Q: The target is a bacterial phage-related protein: MKRLPARFFRSANNVEPVKEWLKTLDREDCRIIGSDIKDVEFSFPIGLPLCRALSGYKDLWEIRSKITGGKIARVIFYISNGEMILLHGFIKKSQKTPKKEIDLAVKRQKEHQKYD

The starting binder is a nanobody, numbered sequentially along its chain: QVQLQESGGGLVQPGGSLRLSCAASGFTVSDYSMRWYRQAPGEEREFVAFITVSFGVTNYADSVKGRFTISRDNGKNTLYLQMNSLKPEDTAVYFCVAWDGFQPLSWGQGTQVTVSS

Predicted complex (target, then binder):
């Protein structure tokens, strides 16, 4: 039984950004990320290296997937009413946490909370 | 063709141990999230353990944590479940499954584990 069911955030324009982002990836990378999301659904709370809370942000978490080419894909989610709401996915070459990626996830979190 | 075959089940006394094997063909176990489920008669299929494709992180259902260990041997392309301190409530058919993104790729046919005195 799932401990934290995942749902794709849906924007006001009826777009699911994480779902659309996954469609842009190679099949193998999409498989890895989807499998990791599924595993977090069944195991939450689960820690590093797979999943972590984002320090300084209430109820924001990220799933970290080791994809092809030695890269780490990240999917930011927040917890709402016992569900994992998938807000934003991205791939970065550096270890630096880009503020603009987190800001986008926060924007989507606030949008979801308005219509929750 | 993708195939999973479980083995190693049997009858064991409470407090005993068993090691289940799940031999895979048609794919590489380390490329997929691998899981064990179990099903007792008249019950729904229950999650037991997984090992993630990213980082090989393991996780367990609360009912088996500390007693069961999931592992894999990439040289033999085989998933294992070491079951220690077995209890009568562990009696079930045990299934391995490979996970392809959000959907299961393949299920094994299952192996019976019976724990009774």

A: Every structure and outcome here comes from computed predictions of the interface, not from measured binding.

Q: True or false: tyrosine in place of the binder's Asn59, in CDR2, weakens predicted binding.

A: False, it strengthens it. Asparagine rests against the target's Ser43. Tyrosine keeps that contact and adds a hydrogen bond to the target's Arg3, probably thanks to its longer reach. This variant becomes the current lead.

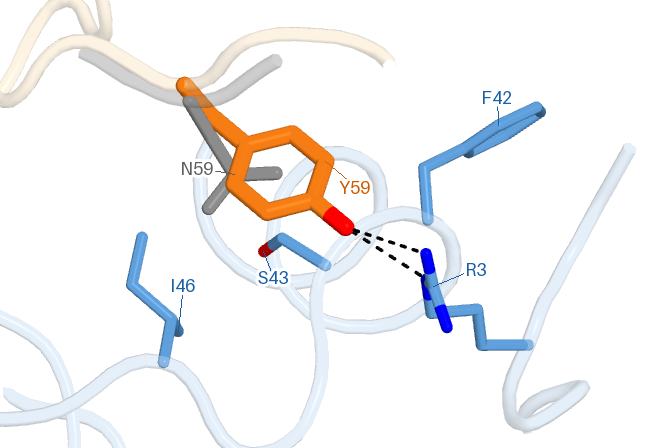
Tyrosine in place of Asn59 near the target's Arg3 and Ser43, with the old side chain gray, the new one orange and target residues blue. Throughout, dashed lines are the polar contacts of just the one model drawn; the discussion ignores those that don't recur across predictions.

Q: What's aspartate in place of the binder's Phe55, also in CDR2, likely to do to binding?

A: Likely diminish it greatly. Phenylalanine lies against the target's Pro49, Lys66 and Ile72, and with aspartate no reliable complex is predicted. Despite the nearby lysine, a small charged group seems a poor substitute for a ring covering nonpolar surface.

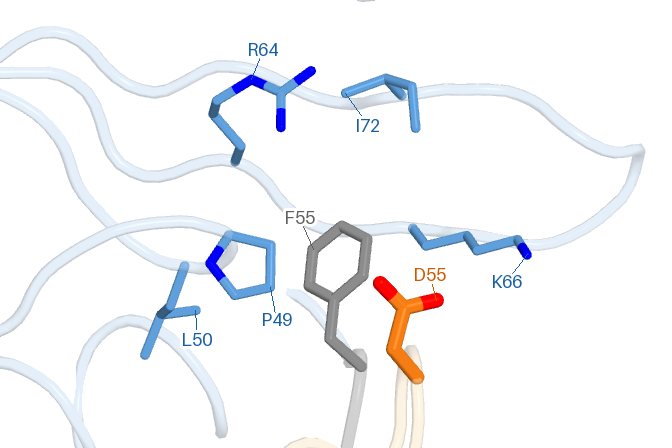
Aspartate in place of Phe55, with the target's Pro49, Lys66 and Ile72.

Q: Good or bad for binding: proline in place of the binder's neighbouring Ser54?

A: Very bad, by prediction. Serine hydrogen-bonds to the target's Asp36 and the backbone of Lys66, while nestling against Ser65. The proline variant has no trustworthy placement. Proline lacks both a hydroxyl and a backbone NH and restricts the loop, any of which could matter.

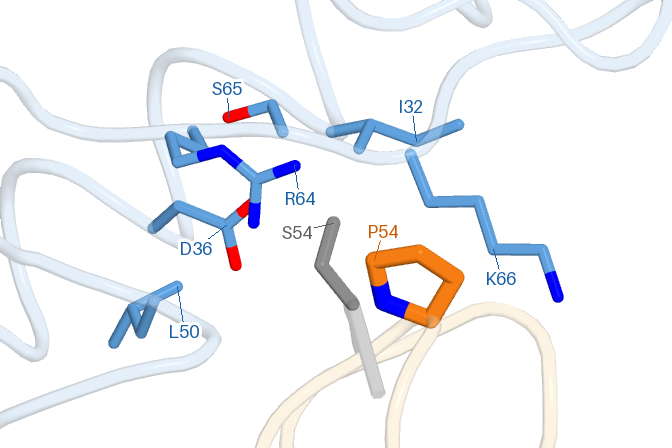
Proline in place of Ser54, laid onto the earlier pose beside the target's Asp36, Ser65 and Lys66.

Q: Is complex formation favoured or disfavoured by phenylalanine in place of the binder's Tyr32, in CDR1?

A: Neither; predicted formation is about the same. Both rings lean on the target's Arg31, so the hydroxyl appears dispensable. The current lead keeps tyrosine.

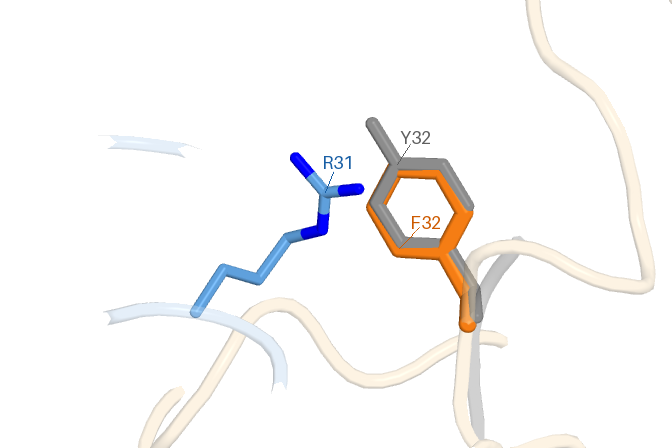
Phenylalanine in place of Tyr32, next to the target's Arg31.

Q: What's the likely effect of tryptophan in place of the binder's Val53, in CDR2, together with serine in place of Phe102, in CDR3?

A: Likely a large loss in binding. Valine touches the target's Ile32, and phenylalanine covers its Leu22, Gly34 and Ile37. The variant cannot be placed with confidence. Tryptophan may crowd its site and serine may leave nonpolar surface bare, but their effects cannot be separated.

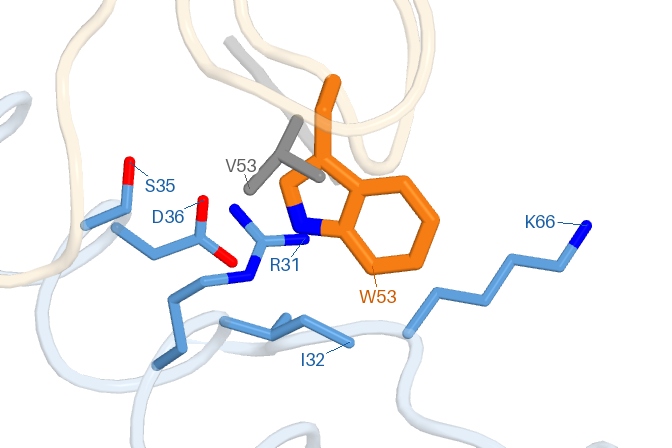
Tryptophan in place of Val53, near the target's Ile32 and Ser35.

Q: True or false: valine in place of the binder's Phe55 weakens predicted binding.

A: True, and by a lot. Valine only grazes the target's Lys66 and loses Pro49 and Ile72. Gains elsewhere, such as the binder's Phe47 meeting the target's Phe42, do not compensate. Being hydrophobic is evidently not enough here; reach seems to count too.

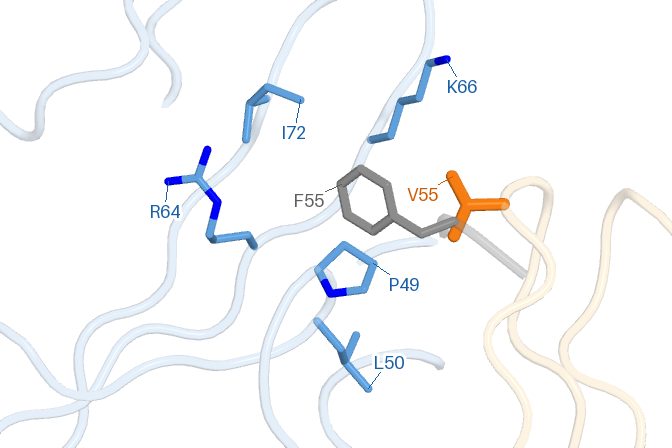
Valine in place of Phe55, with the target's Pro49, Lys66 and Ile72.

Q: What's threonine in place of the binder's Ser54 likely to do to binding?

A: Likely diminish it. Threonine keeps the hydrogen bond to the backbone of the target's Lys66 and touches Ile32, but loses the bond to Asp36 and the contact with Ser65. Its extra methyl group may stop the hydroxyl from sitting as serine's does.

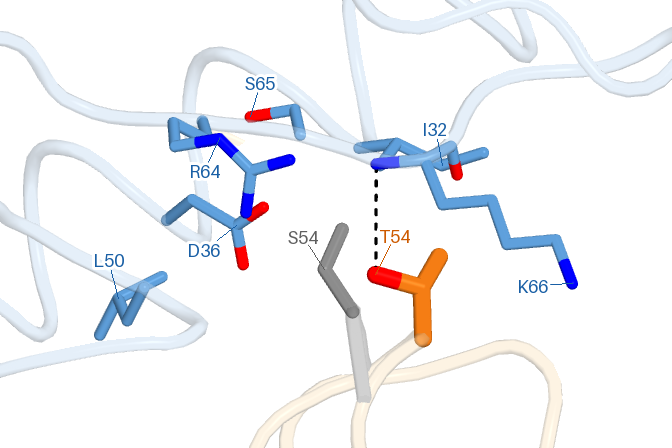
Threonine in place of Ser54, among the target's Ile32, Asp36 and Lys66.

Q: Good or bad for binding: leucine in place of the binder's Val53, plus tyrosine in place of Phe102?

A: Neither, according to the prediction. Leucine still meets the target's Ile32, while tyrosine trades Leu22, Gly34 and Ile37 for Lys38. The binder's Phe47 and Phe50 gain nonpolar contacts, but its Gly101 loses a backbone hydrogen bond to the target's Ser35. These shifts may cancel out, and the pair is not kept.

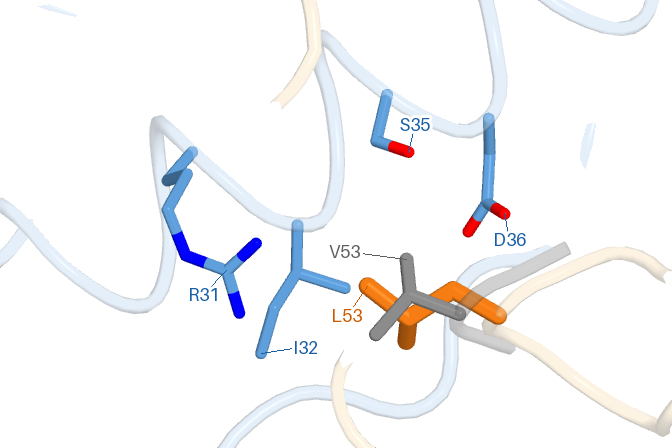
Leucine in place of Val53, beside the target's Ile32.

Q: Is complex formation favoured or disfavoured by tryptophan in place of the binder's Arg35, in CDR1?

A: Favoured, in the prediction. Arginine forms a salt bridge with the target's Asp39 and touches Phe42. Tryptophan gives up the charge pairing, yet hydrogen-bonds to Asp39 and lies against both Lys38 and Phe42. The indole probably suits this helix by offering a broad nonpolar face along with an NH donor. It joins Tyr59 in the current lead.

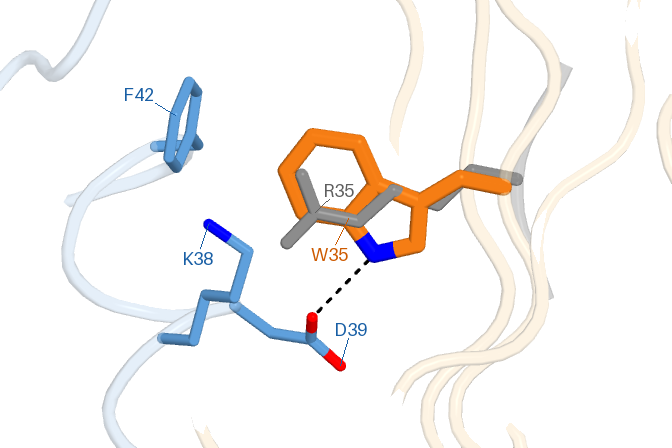
Tryptophan in place of Arg35, facing the target's Lys38, Asp39 and Phe42.

Q: What's the likely effect of asparagine in place of the binder's Phe50, in CDR2, with serine in place of Gly101, in CDR3?

A: Likely a large loss in binding. Asparagine swaps the ring's contacts with the target's Asp39 and Ser43 for a hydrogen bond to Asp39. Serine keeps glycine's backbone bond to the target's Ser35, touches Gly34 and bonds to the backbone of Arg31. Meanwhile, the binder's Asp100 loses its salt bridge with the target's Arg27. The new hydrogen bonds apparently cannot repay the losses, though neither mutation can be singled out.

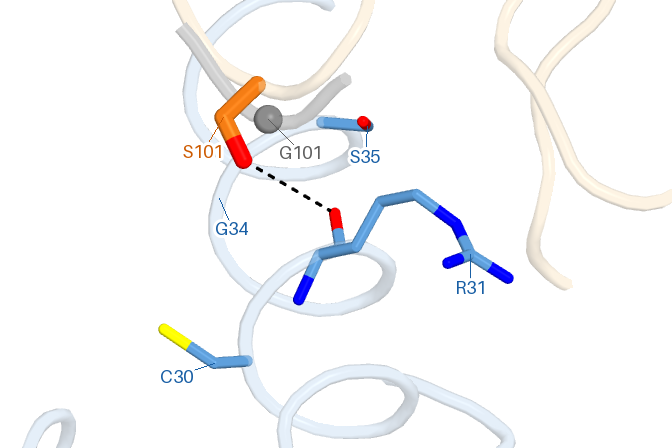
Serine in place of Gly101, near the target's Arg31, Gly34 and Ser35.

Q: True or false: serine in place of the binder's Thr52, in CDR2, along with tyrosine in place of Phe102, weakens predicted binding.

A: False, it becomes stronger. Threonine presses on the target's Asp39, whereas serine only brushes Asp36, Asp39 and Leu50. Tyrosine retains the target's Gly34 and Lys38, lets go of Ile37 and hydrogen-bonds to Glu41. The binder's Tyr59 also reaches the target's Ile46. The Glu41 bond is a plausible contributor, but Tyr102 did not form it in the earlier pairing with Leu53, and neither mutation is tested alone. Both enter the current lead.

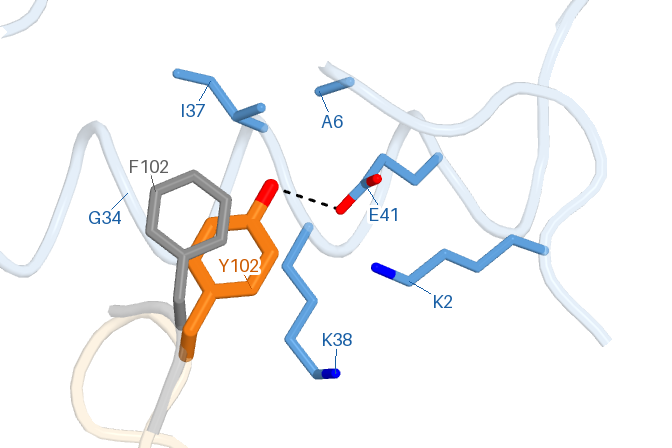
Tyrosine in place of Phe102, with the target's Gly34, Lys38 and Glu41.

Q: What's glutamate in place of the binder's Ser54 likely to do to binding?

A: Likely diminish it. The bond to the backbone of the target's Lys66 survives, but hydrogen bonding to Asp36 gives way to two negative charges close together, which presumably repel. The binder's Phe55 also slips from the target's Ile72 toward Leu50.

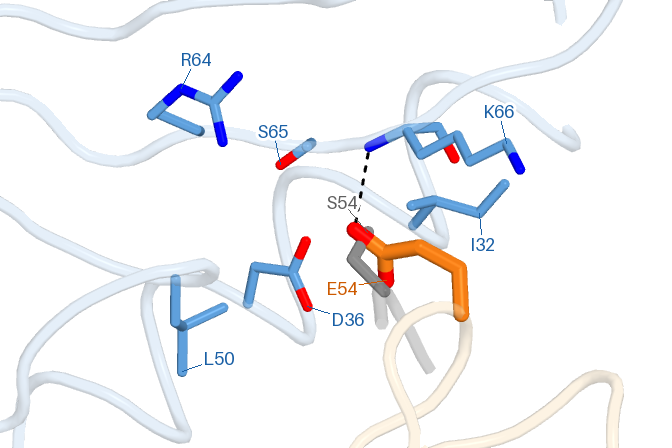
Glutamate in place of Ser54, near the target's Asp36, Ser65 and Lys66.

Q: Good or bad for binding: lysine in place of the binder's Ser52?

A: The prediction says very bad. Where serine makes only glancing contact, lysine forms salt bridges with the target's Asp36 and Asp39. However, the binder shifts, and its Ser33 and Trp35 both lose their hydrogen bonds to Asp39. The charge matches, but the long side chain seems to disrupt a better arrangement.

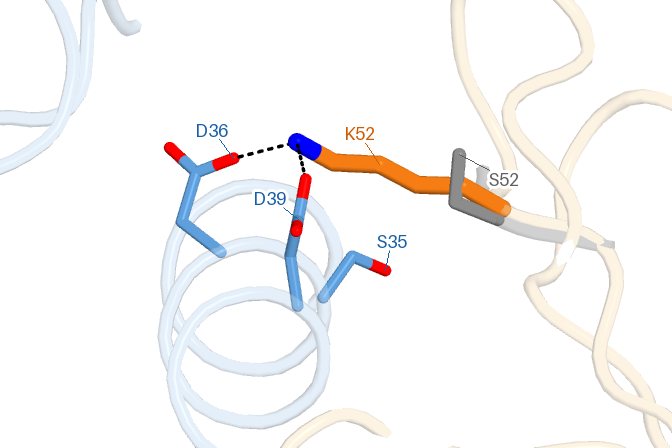
Lysine in place of Ser52 by the target's Asp36 and Asp39, with the earlier binder laid onto the new pose.

Q: Is complex formation favoured or disfavoured by asparagine in place of the binder's Phe55, combined with tyrosine in place of Val57, both in CDR2?

A: Strongly disfavoured, as modelled. Asparagine keeps the target's Pro49 and hydrogen-bonds to the backbone of Arg64, but loses Lys66 and Ile72. Tyrosine touches the target's Ile46 and Pro49, as valine does. The binder's Ser54 also loses its bond to the target's Lys66 backbone. The single mutations at 55 make the missing phenylalanine the likelier cause, without clearing Tyr57.

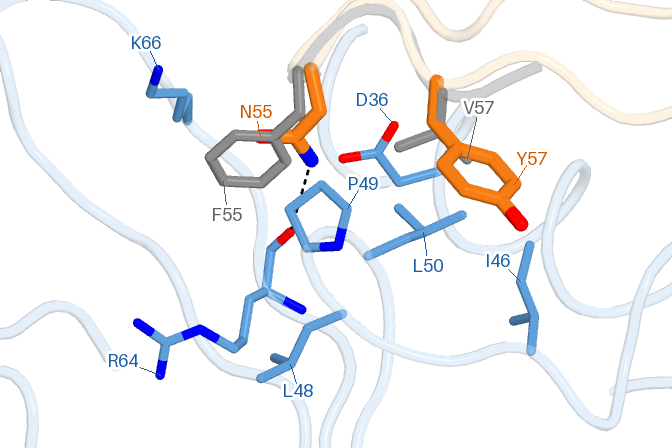
Asparagine in place of Phe55 and tyrosine in place of Val57, with the target's Ile46, Pro49, Arg64 and Lys66.

Q: What's the likely effect of asparagine in place of the binder's Ser33, in CDR1?

A: Likely a large loss in binding. Serine hydrogen-bonds to the target's Asp39, and the variant yields no dependable complex. Asparagine can also donate hydrogen bonds, so its greater size or different geometry may be the obstacle.

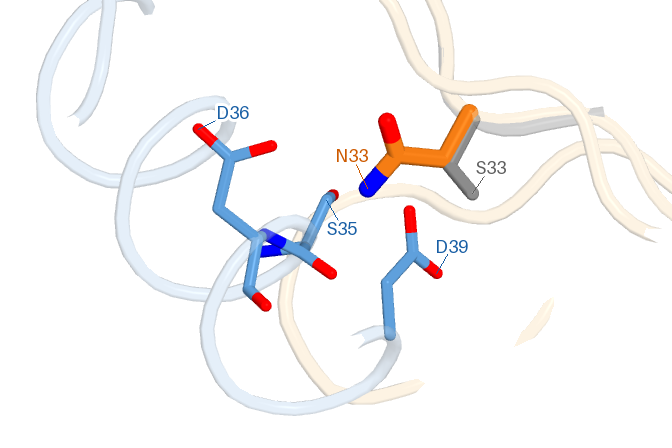
Asparagine in place of Ser33, laid onto the earlier pose near the target's Ser35, Asp36 and Asp39.

Q: True or false: phenylalanine in place of the binder's Ser54 weakens predicted binding.

A: True. The ring touches the target's Ile32 and Lys66 but makes none of serine's hydrogen bonds, and the binder's Phe55 loses the target's Arg64 and Ile72. As with threonine and glutamate, reaching Ile32 does not appear to make up for losing the Asp36 bond.

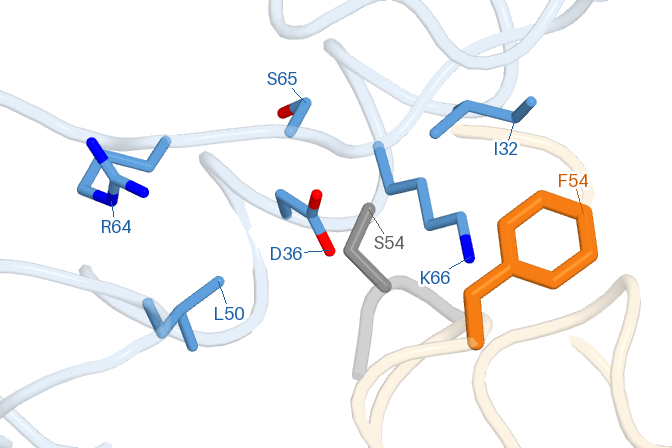
Phenylalanine in place of Ser54, among the target's Ile32, Asp36 and Lys66.

Q: What are glycine in place of the binder's Phe55 and asparagine in place of Tyr59 likely to do to binding?

A: Likely diminish it greatly, with no credible pose emerging. Glycine removes the ring that meets the target's Pro49, Arg64, Lys66 and Ile72. Asparagine replaces the one against Ser43 and Ile46, undoing an earlier predicted gain. Both probably cost something, in unknown shares.

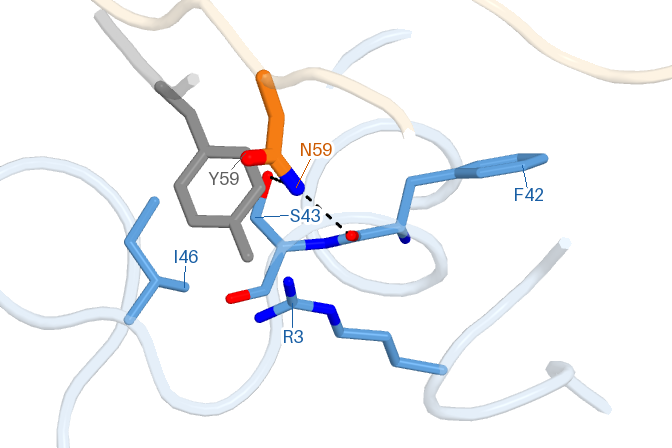
Asparagine in place of Tyr59, with the target's Arg3, Ser43 and Ile46.

Q: Good or bad for binding: lysine in place of the binder's Trp35, with leucine in place of Phe55?

A: Predicted to be very bad. Lysine forms a salt bridge with the target's Asp39 and keeps Phe42, but loses Lys38. Leucine holds the target's Pro49 and Lys66 but misses Arg64 and Ile72, and the binder's Ser54 and Val57 lose contacts too. Other binder rings gather at the target's Phe42 without rescuing the variant. Either mutation could be responsible, since both replace a broad aromatic surface.

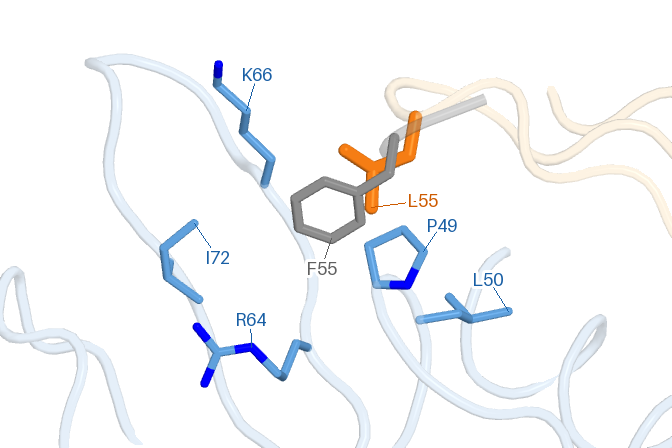
Leucine in place of Phe55, with the target's Pro49, Arg64, Lys66 and Ile72.

Q: Which design comes out best overall?

A: The one carrying Trp35, Ser52, Tyr59 and Tyr102, which has a confidently modelled interface and is predicted to bind far better than the starting nanobody: QVQLQESGGGLVQPGGSLRLSCAASGFTVSDYSMWWYRQAPGEEREFVAFISVSFGVTYYADSVKGRFTISRDNGKNTLYLQMNSLKPEDTAVYFCVAWDGYQPLSWGQGTQVTVSS

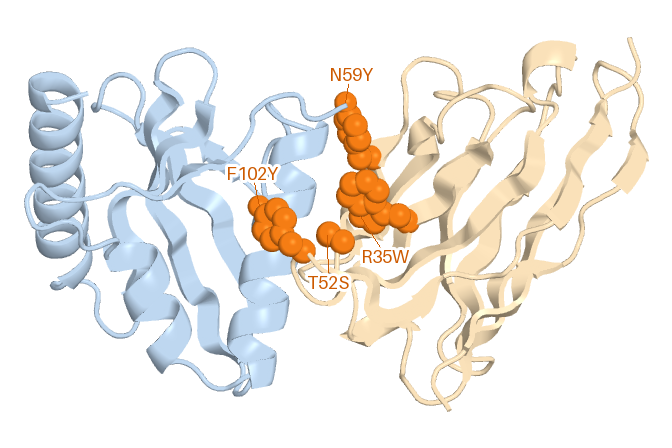
The whole final complex, with the target pale blue, the binder pale orange and the side chains that differ from the start as orange spheres.

Q: What does this target want from a binder?

A: The predictions favour aromatic side chains on its nonpolar surfaces and small hydrogen-bond donors beside its aspartates. Along the target's helix, the binder's Trp35 covers Lys38 and Phe42 and shares Asp39 with the binder's Ser33. In CDR2, Ser54 links the target's Asp36 to the Lys66 backbone, and Phe55 spans Pro49, Arg64, Lys66 and Ile72. Every variant that replaces either of those two fares worse.

Around this core, the predictions favour tyrosine at binder position 59, against the target's Ser43 and Ile46. They also favour serine at 52 paired with tyrosine at 102, which reaches the target's Glu41. Either tyrosine or phenylalanine serves at binder position 32. The backbones of the binder's Trp99 and Gly101 hold the target's Ser35, while its Phe50, Val53 and Val57 supply further packing.

The predictions argue against larger side chains at binder positions 33 and 54, lysine at 52, and smaller or charged ones at 55. Above all, they discourage adding a salt bridge or hydrogen bond at the expense of aromatic packing or the hydrogen bonds already in place.